# Reading a minibinder's interface with MsrB

The surface this binder covers on peptide methionine sulfoxide reductase MsrB is made mostly of loops, with aromatic rings, charged side chains and exposed backbone. The binder is a helical protein of 88 residues. All structures and outcomes here are computed, with binding judged from models of the complex and never measured.

Target sequence: MTAKDSKSEDEWKQKLTKEQYHVLRLKGTERPFSGKYWNNREKGLYYCAGCGAPLFDSNAQFESGCGWPSFSAPISDKDVDMQSDLSLGMKREEVLCNKCGSHLGHVFDDGPKLTGLRYCINSISLDFKPEV

Starting binder: QSLRERFLKEVERLKKEGKYEELEELAKQNETFMHALSAYLIRKYRKEFAKTVEEVEKEFDYDPDKNDPNDFVIKVLEKMLKKLKANQ

Each variant carries mutations in the binder and is compared with the reference, the best design up to that point, initially the starting binder.

## 1. Positions 4 and 42

What follows from p.Arg4Lys in helix 1 and p.Ile42Leu in helix 3?

The pair is predicted to be harmful. Arg4 hydrogen-bonds to the backbone of target Glu63 and Ser64, while lysine, with a smaller charged tip, bonds only to Ser64. Leu42 keeps isoleucine's contacts with target Trp38 and Glu63 but misses Phe33. Either loss could matter.

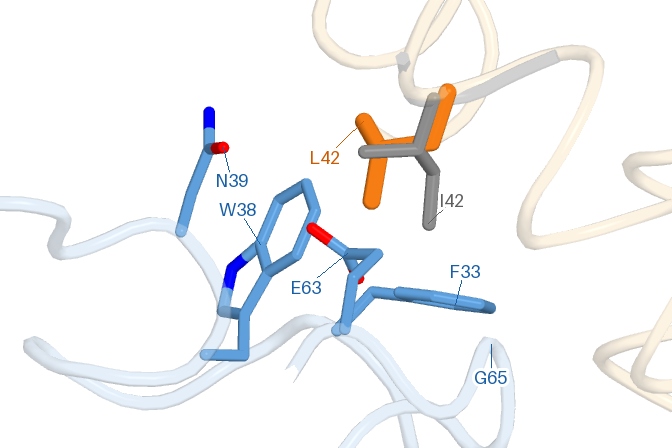
p.Ile42Leu with target Phe33, Trp38 and Glu63; close-ups show old side chains in gray, new ones in orange and target residues in blue. These views use one predicted model apiece and draw its polar contacts as dashes; a bond that most other predictions lack is treated as absent in the text.

## 2. Positions 5 and 46

How do p.Glu5Trp in helix 1 and p.Arg46Tyr in helix 4 fare?

The modelled interface deteriorates. Glu5 only grazes target Lys113, and tryptophan finds no lasting partner. Tyr46 keeps the hydrogen bond to target Asn39, adds contact with Trp38 and avoids arginine's like-charge encounter with Arg41. That looks favorable, so the contacts do not explain the result.

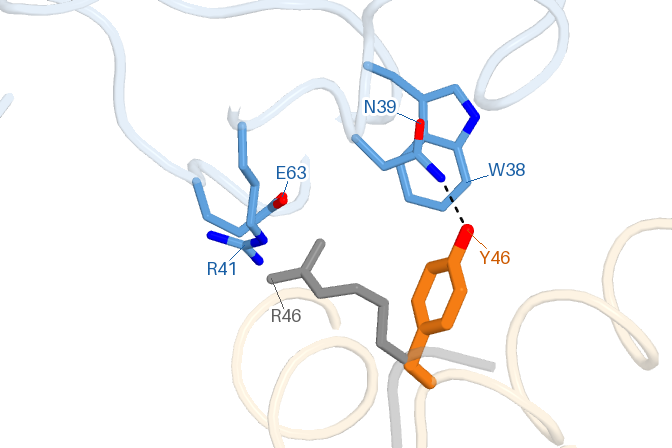
p.Arg46Tyr with target Trp38, Asn39 and Arg41.

## 3. Positions 4, 49 and 62

What happens with p.Arg4Leu, p.Phe49Ile in helix 4 and p.Tyr62Leu in a loop?

The predicted effect is strongly negative, and the binder cannot be placed reliably. In the reference, Phe49 rests on target Phe33 and Trp38, and Tyr62 on target Arg31 and Pro32. Removing those rings along with Arg4's hydrogen-bonding group probably strips too much away.

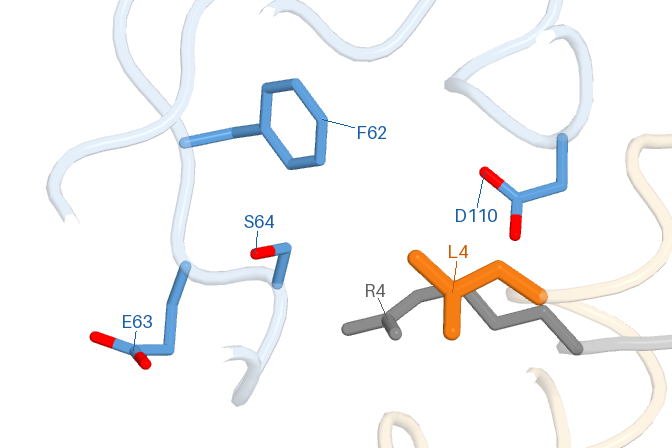
p.Arg4Leu with target Glu63, Ser64 and Asp110.

## 4. Positions 35, 49 and 53

What comes of p.His35Met in helix 3, with p.Phe49Gln and p.Val53Asn in helix 4?

They are predicted to be very harmful, leaving no trustworthy binding position. His35 normally lies against target Cys66, while Phe49 and Val53 cover target Phe33. Polar amides plausibly make a poor cover for that ring, though no mutation is tested alone.

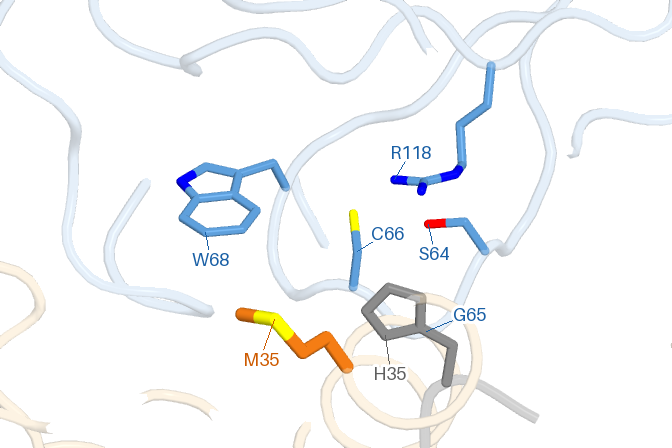
p.His35Met, overlaid on the reference pose, with target Gly65, Cys66 and Arg118.

## 5. Positions 49, 62 and 73

How does the binder respond to p.Phe49Trp, p.Tyr62Glu and, in helix 5, p.Val73Phe?

The modelled interface deteriorates sharply. Trp49 keeps its aromatic partners, and Phe73 extends beyond target Pro32 and Phe33 to Gly65 and Cys66. However, Glu62 makes no stable contact, and binder Phe72 leaves target Phe33. The larger rings may displace their neighbors.

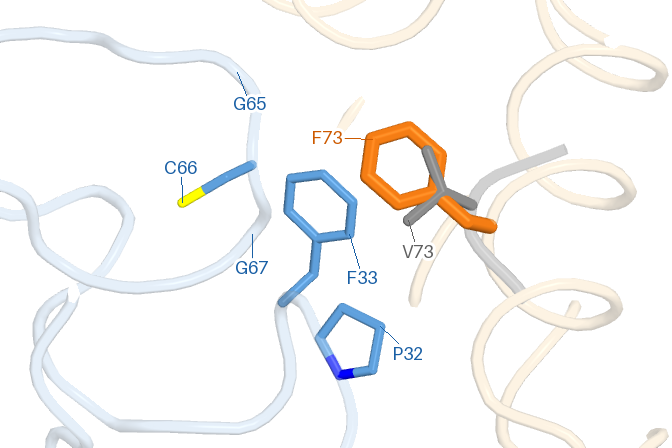
p.Val73Phe with target Pro32, Phe33, Gly65 and Cys66.

## 6. Positions 57 and 68

What is the effect of p.Glu57Ala in helix 4 and p.Asp68Pro in a loop?

The pair is predicted to be helpful, and both mutations enter the reference. Alanine gives up a salt bridge to target Arg31, and binder position 68 has no consistent contact before or after. Elsewhere, binder Asp65 gains a hydrogen bond to target His22. Proline may stiffen the loop, and an exposed salt bridge may be worth little, but neither idea is tested separately.

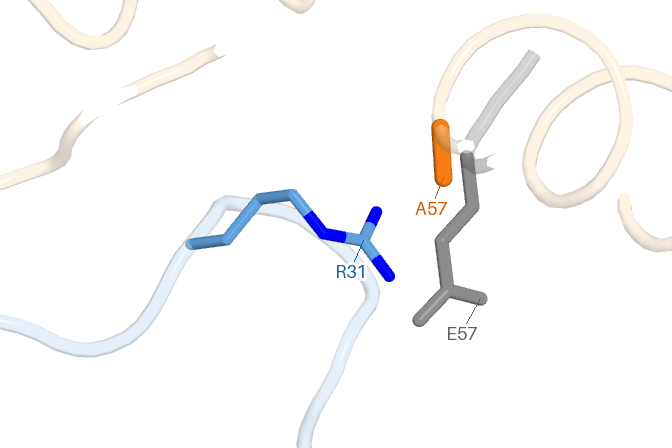
p.Glu57Ala with target Arg31.

## 7. Positions 5, 46 and 49

Where do p.Glu5Asn, p.Arg46Asn and p.Phe49Leu lead?

Their predicted effect is strongly negative. Asn5 has no regular partner. Asn46 loses target Asn39 and Arg41 and only brushes Ser64, while Leu49 trades target Phe33 for Gly65. Binder Arg4 also releases target Ser64. These changes suggest that the binder shifts when the smaller side chains no longer hold helix 4.

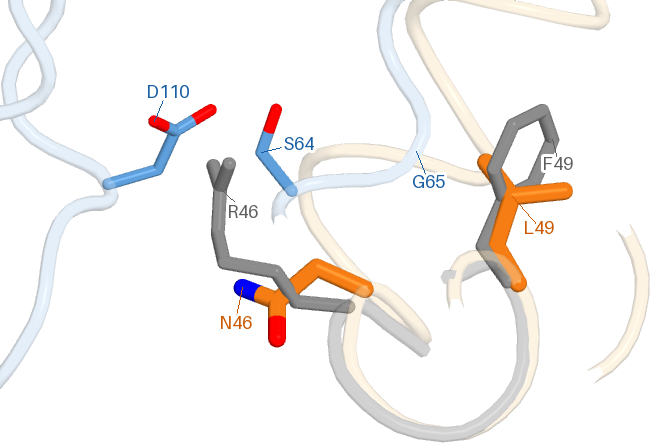
p.Arg46Asn and p.Phe49Leu with target Ser64, Gly65 and Asp110, the old binder overlaid on the new pose.

## 8. Positions 35, 50 and 70

What do p.His35Tyr, p.Ala50Ile in helix 4 and p.Asn70Ala in helix 5 bring?

The modelled interface improves, and all three are carried forward. Tyr35 keeps target Cys66 and also reaches Gly65 and Arg118. Ile50 meets target Trp38, where alanine had no steady contact, and position 70 remains unengaged. The added packing probably outweighs the loss of contacts from binder Asp65 to target His22 and from binder Pro69 to target Pro32, though credit belongs to the set.

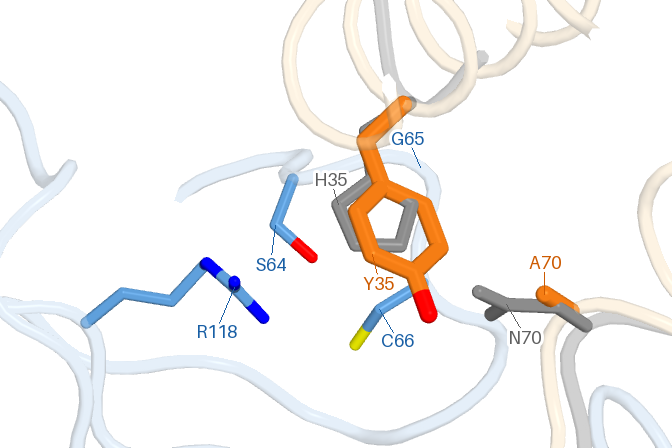
p.His35Tyr and p.Asn70Ala with target Gly65, Cys66 and Arg118.

## 9. Positions 65 and 72

How do p.Asp65Glu in a loop and p.Phe72Arg in helix 5 turn out?

This variant's mutations are predicted to be very harmful. Binder position 65 skims target Leu88 either way. Phe72 spans target Arg31, Pro32 and Phe33; arginine adds a hydrogen bond to the Pro32 backbone but loses Phe33 and brings positive charge near Arg31. Lost ring packing and repulsion are plausible causes.

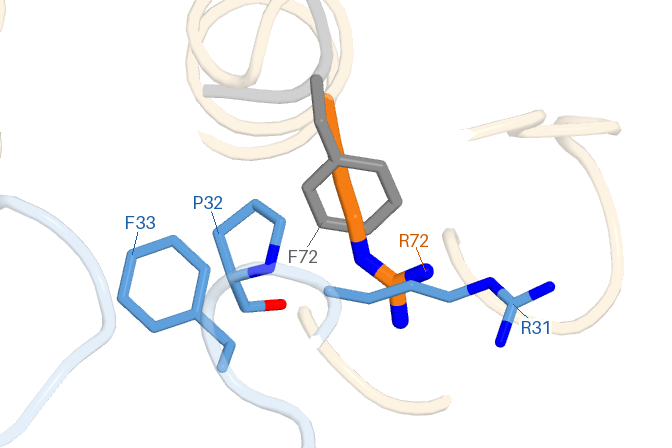
p.Phe72Arg with target Arg31, Pro32 and Phe33.

## 10. Positions 5, 39 and 72

What results from p.Glu5Tyr, p.Ala39Met in helix 3 and p.Phe72Tyr?

The modelled interface deteriorates greatly. Tyr5 finds no partner, and Tyr72 keeps phenylalanine's contacts. Met39 lies on target Ser64, whereas alanine lay on Glu63. Binder Arg4 swaps its backbone bond to target Glu63 for a salt bridge with Asp110, near the like-charged Arg118, and binder Tyr35 loses that arginine. Methionine may crowd this region.

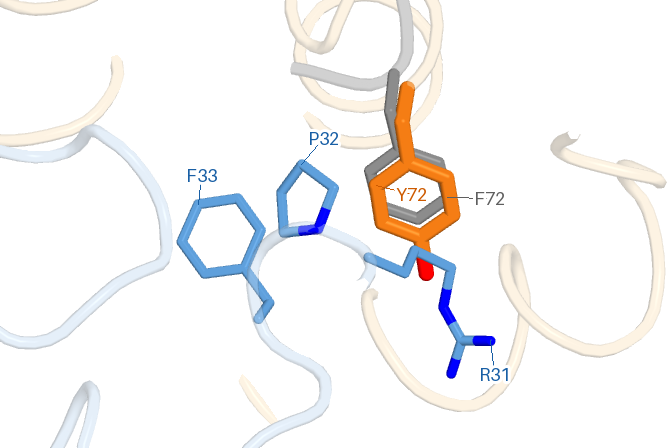
p.Phe72Tyr with target Arg31, Pro32 and Phe33.

## 11. Positions 4, 35 and 72

What about p.Arg4His, p.Tyr35Met and p.Phe72Gln?

A large negative effect is predicted. Met35 retains tyrosine's partners, but the shorter His4 loses the backbone bonds to target Glu63 and Ser64. Gln72 hydrogen-bonds to target Arg31 while giving up Phe33. As with Arg72, a new polar bond seems not to make up for what is removed.

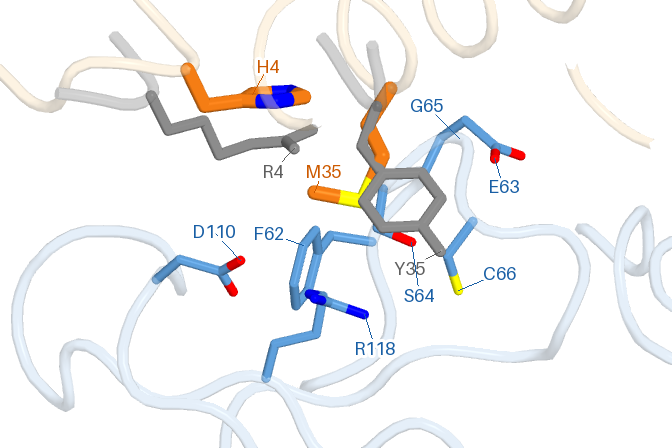
p.Tyr35Met and p.Arg4His with target Glu63, Ser64, Cys66 and Arg118.

## 12. Positions 32 and 42

How do p.Thr32Ser and p.Ile42Val, both in helix 3, perform?

They are predicted to be harmless, with no clear gain, so the reference stays. Ser32 hydrogen-bonds to target Asp110, which threonine scarcely reaches. Val42, like Leu42 earlier, keeps target Trp38 and Glu63 but loses Phe33. The changes may offset each other, or both may matter little.

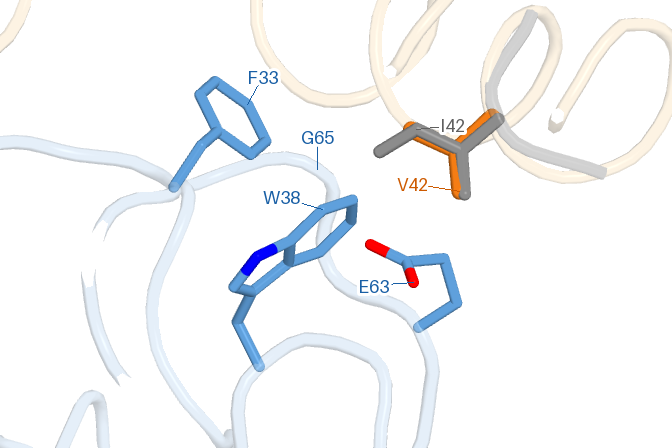
p.Ile42Val with target Phe33, Trp38 and Glu63.

## 13. Positions 50 and 62

What follows p.Ile50Lys and p.Tyr62Arg?

The predicted effect is negative. Lys50 still lies on target Trp38, but Arg62 loses Pro32 and hardly meets Arg31. Binder Asp65 gains hydrogen bonds to target His22 and the Thr29 backbone, apparently too little to repay swapping good packing side chains for charged ones.

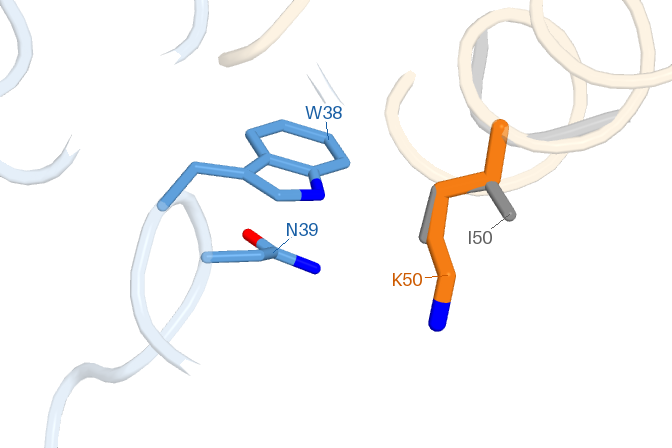
p.Ile50Lys with target Trp38 and Asn39.

## 14. Positions 38 and 46

How does the complex respond to p.Ser38Asp in helix 3 and p.Arg46Gln?

The modelled interface deteriorates severely, and no dependable arrangement emerges. Binder Ser38 normally hydrogen-bonds to the backbone of target Gly65. Aspartate is larger, charged and unable to donate a side-chain hydrogen bond, so it may fit poorly there. Glutamine also shortens the side chain that reaches target Asn39.

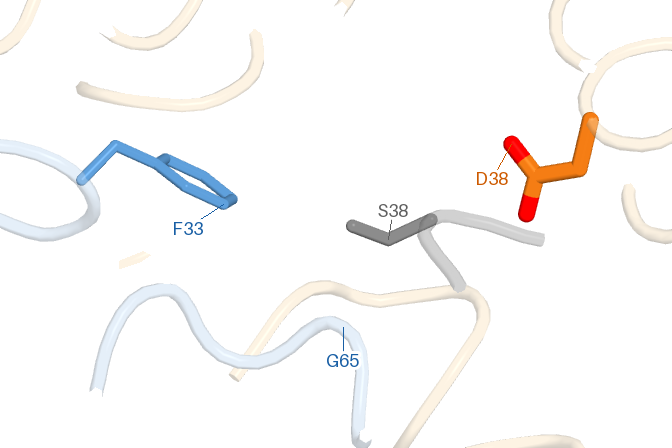
p.Ser38Asp, overlaid on the reference pose, with target Phe33 and Gly65.

## 15. Positions 43 and 46

What happens with p.Arg43Leu in helix 3 and p.Arg46Met?

These are predicted to be very harmful, with the binder's placement left uncertain. Arg43 has only marginal contact with target Glu63, while Arg46 hydrogen-bonds to target Asn39. Hydrophobic replacements remove that bonding group and any attraction to the glutamate, which may explain the decline.

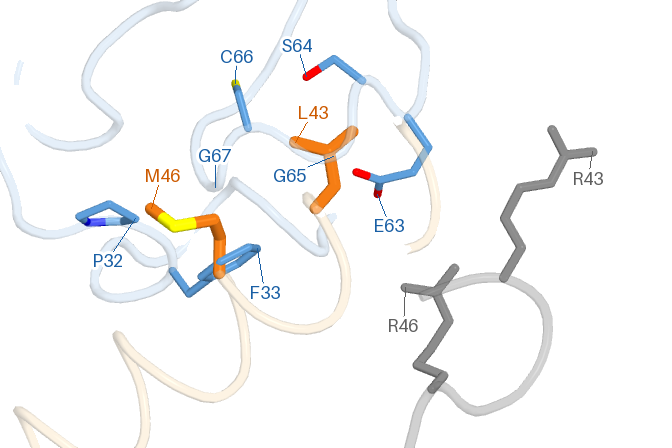
p.Arg46Met and p.Arg43Leu, overlaid on the reference pose, with target Phe33, Glu63 and Gly65.

## 16. Positions 53 and 57

What do p.Val53Trp and p.Ala57Asp do?

Their predicted effect is strongly negative. Trp53 adds target Ser34 to Phe33, and Asp57 restores a salt bridge to target Arg31. Yet binder Ile42, Phe72 and Val73 lose target Phe33, Arg31 and Pro32, respectively. Tryptophan's bulk may pry these neighbors away.

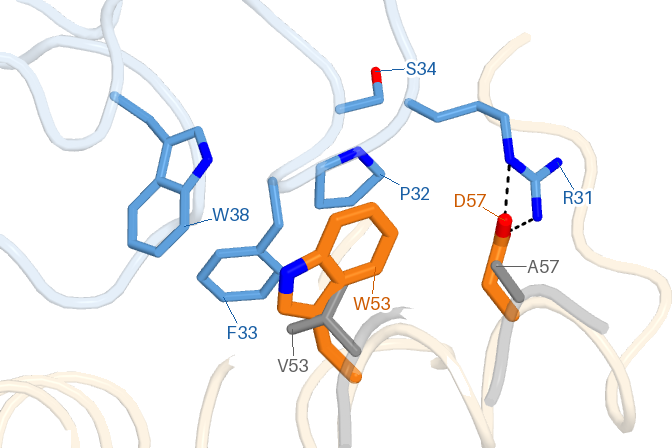
p.Val53Trp and p.Ala57Asp with target Arg31, Phe33 and Ser34.

## 17. Positions 35, 69 and 73

How does p.Tyr35Trp fare alongside p.Pro69Trp and p.Val73Leu in helix 5?

The modelled interface deteriorates markedly. Trp35 gains no partners, and Trp69 meets target Trp68 just as proline does. Leu73 contacts target Phe33 in place of Pro32, while binder Tyr62 and Phe72 both lose target Arg31. Extra volume seems to disturb the existing fit.

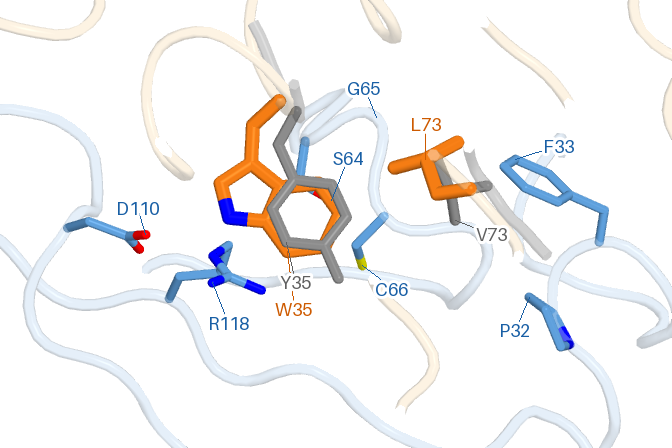
p.Tyr35Trp and p.Val73Leu with target Pro32, Phe33, Cys66 and Arg118.

## 18. Positions 5 and 64

What comes of p.Glu5Tyr with p.Pro64Leu in a loop?

The pair is predicted to be very harmful. Tyr5 again lacks a partner. Leu64 settles against target Thr29 and Glu30, a region proline only skirts, but binder Tyr35 loses target Gly65 and binder Ile42 loses target Phe33. Removing proline may loosen the loop, although the shared p.Glu5Tyr could contribute both here and in variant 10.

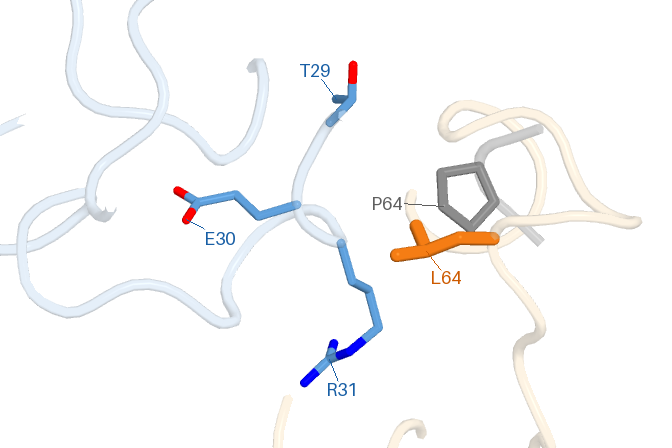
p.Pro64Leu with target Thr29, Glu30 and Arg31.

## The resulting design

The best design is variant 8, carrying p.His35Tyr, p.Ala50Ile, p.Glu57Ala, p.Asp68Pro and p.Asn70Ala. Its predicted interface is confident and far better than the starting one, and includes binder Pro68 against target Met90.

Final binder: QSLRERFLKEVERLKKEGKYEELEELAKQNETFMYALSAYLIRKYRKEFIKTVEEVAKEFDYDPDKNPPADFVIKVLEKMLKKLKANQ

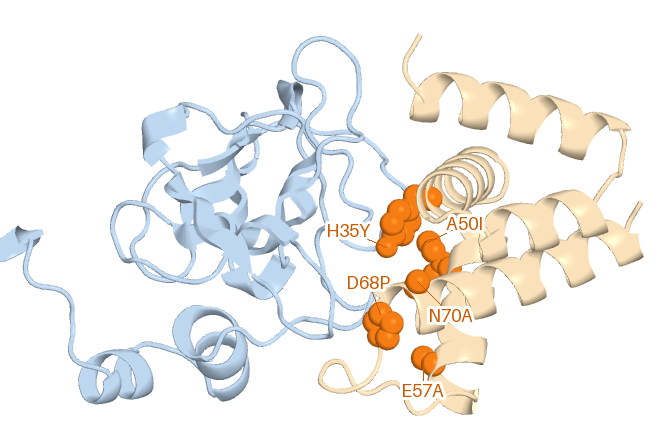
The whole final complex, with the target pale blue, the binder pale orange and side chains that differ from the start as orange spheres.

## What MsrB wants from a binder

Because mutations come in groups, preferences at single positions are inferences. The predictions favor a close hydrophobic cover over target Phe33 and Trp38, supplied by binder Phe49, Ile50, Val53 and Ile42, with valine tolerated at 42 alongside Ser32. They favor rings at binder positions 62 and 72 against target Arg31 and Pro32, with compact Pro69 and Val73 nearby.

Along target Glu63 to Cys66, the models favor binder Arg4 and Ser38 for backbone hydrogen bonds, a small Ala39, and Tyr35 reaching toward target Arg118. Binder Arg46 is favored at target Asn39 despite the neighboring positive charge.

The predictions discourage polar replacements in the hydrophobic cover, positive charge beside target Arg31, extra bulk at binder positions 39, 53, 69 and 73, and replacing binder Pro64. A salt bridge to target Arg31 appears dispensable, and new contacts are not expected to help when they cost the existing fit around target Phe33.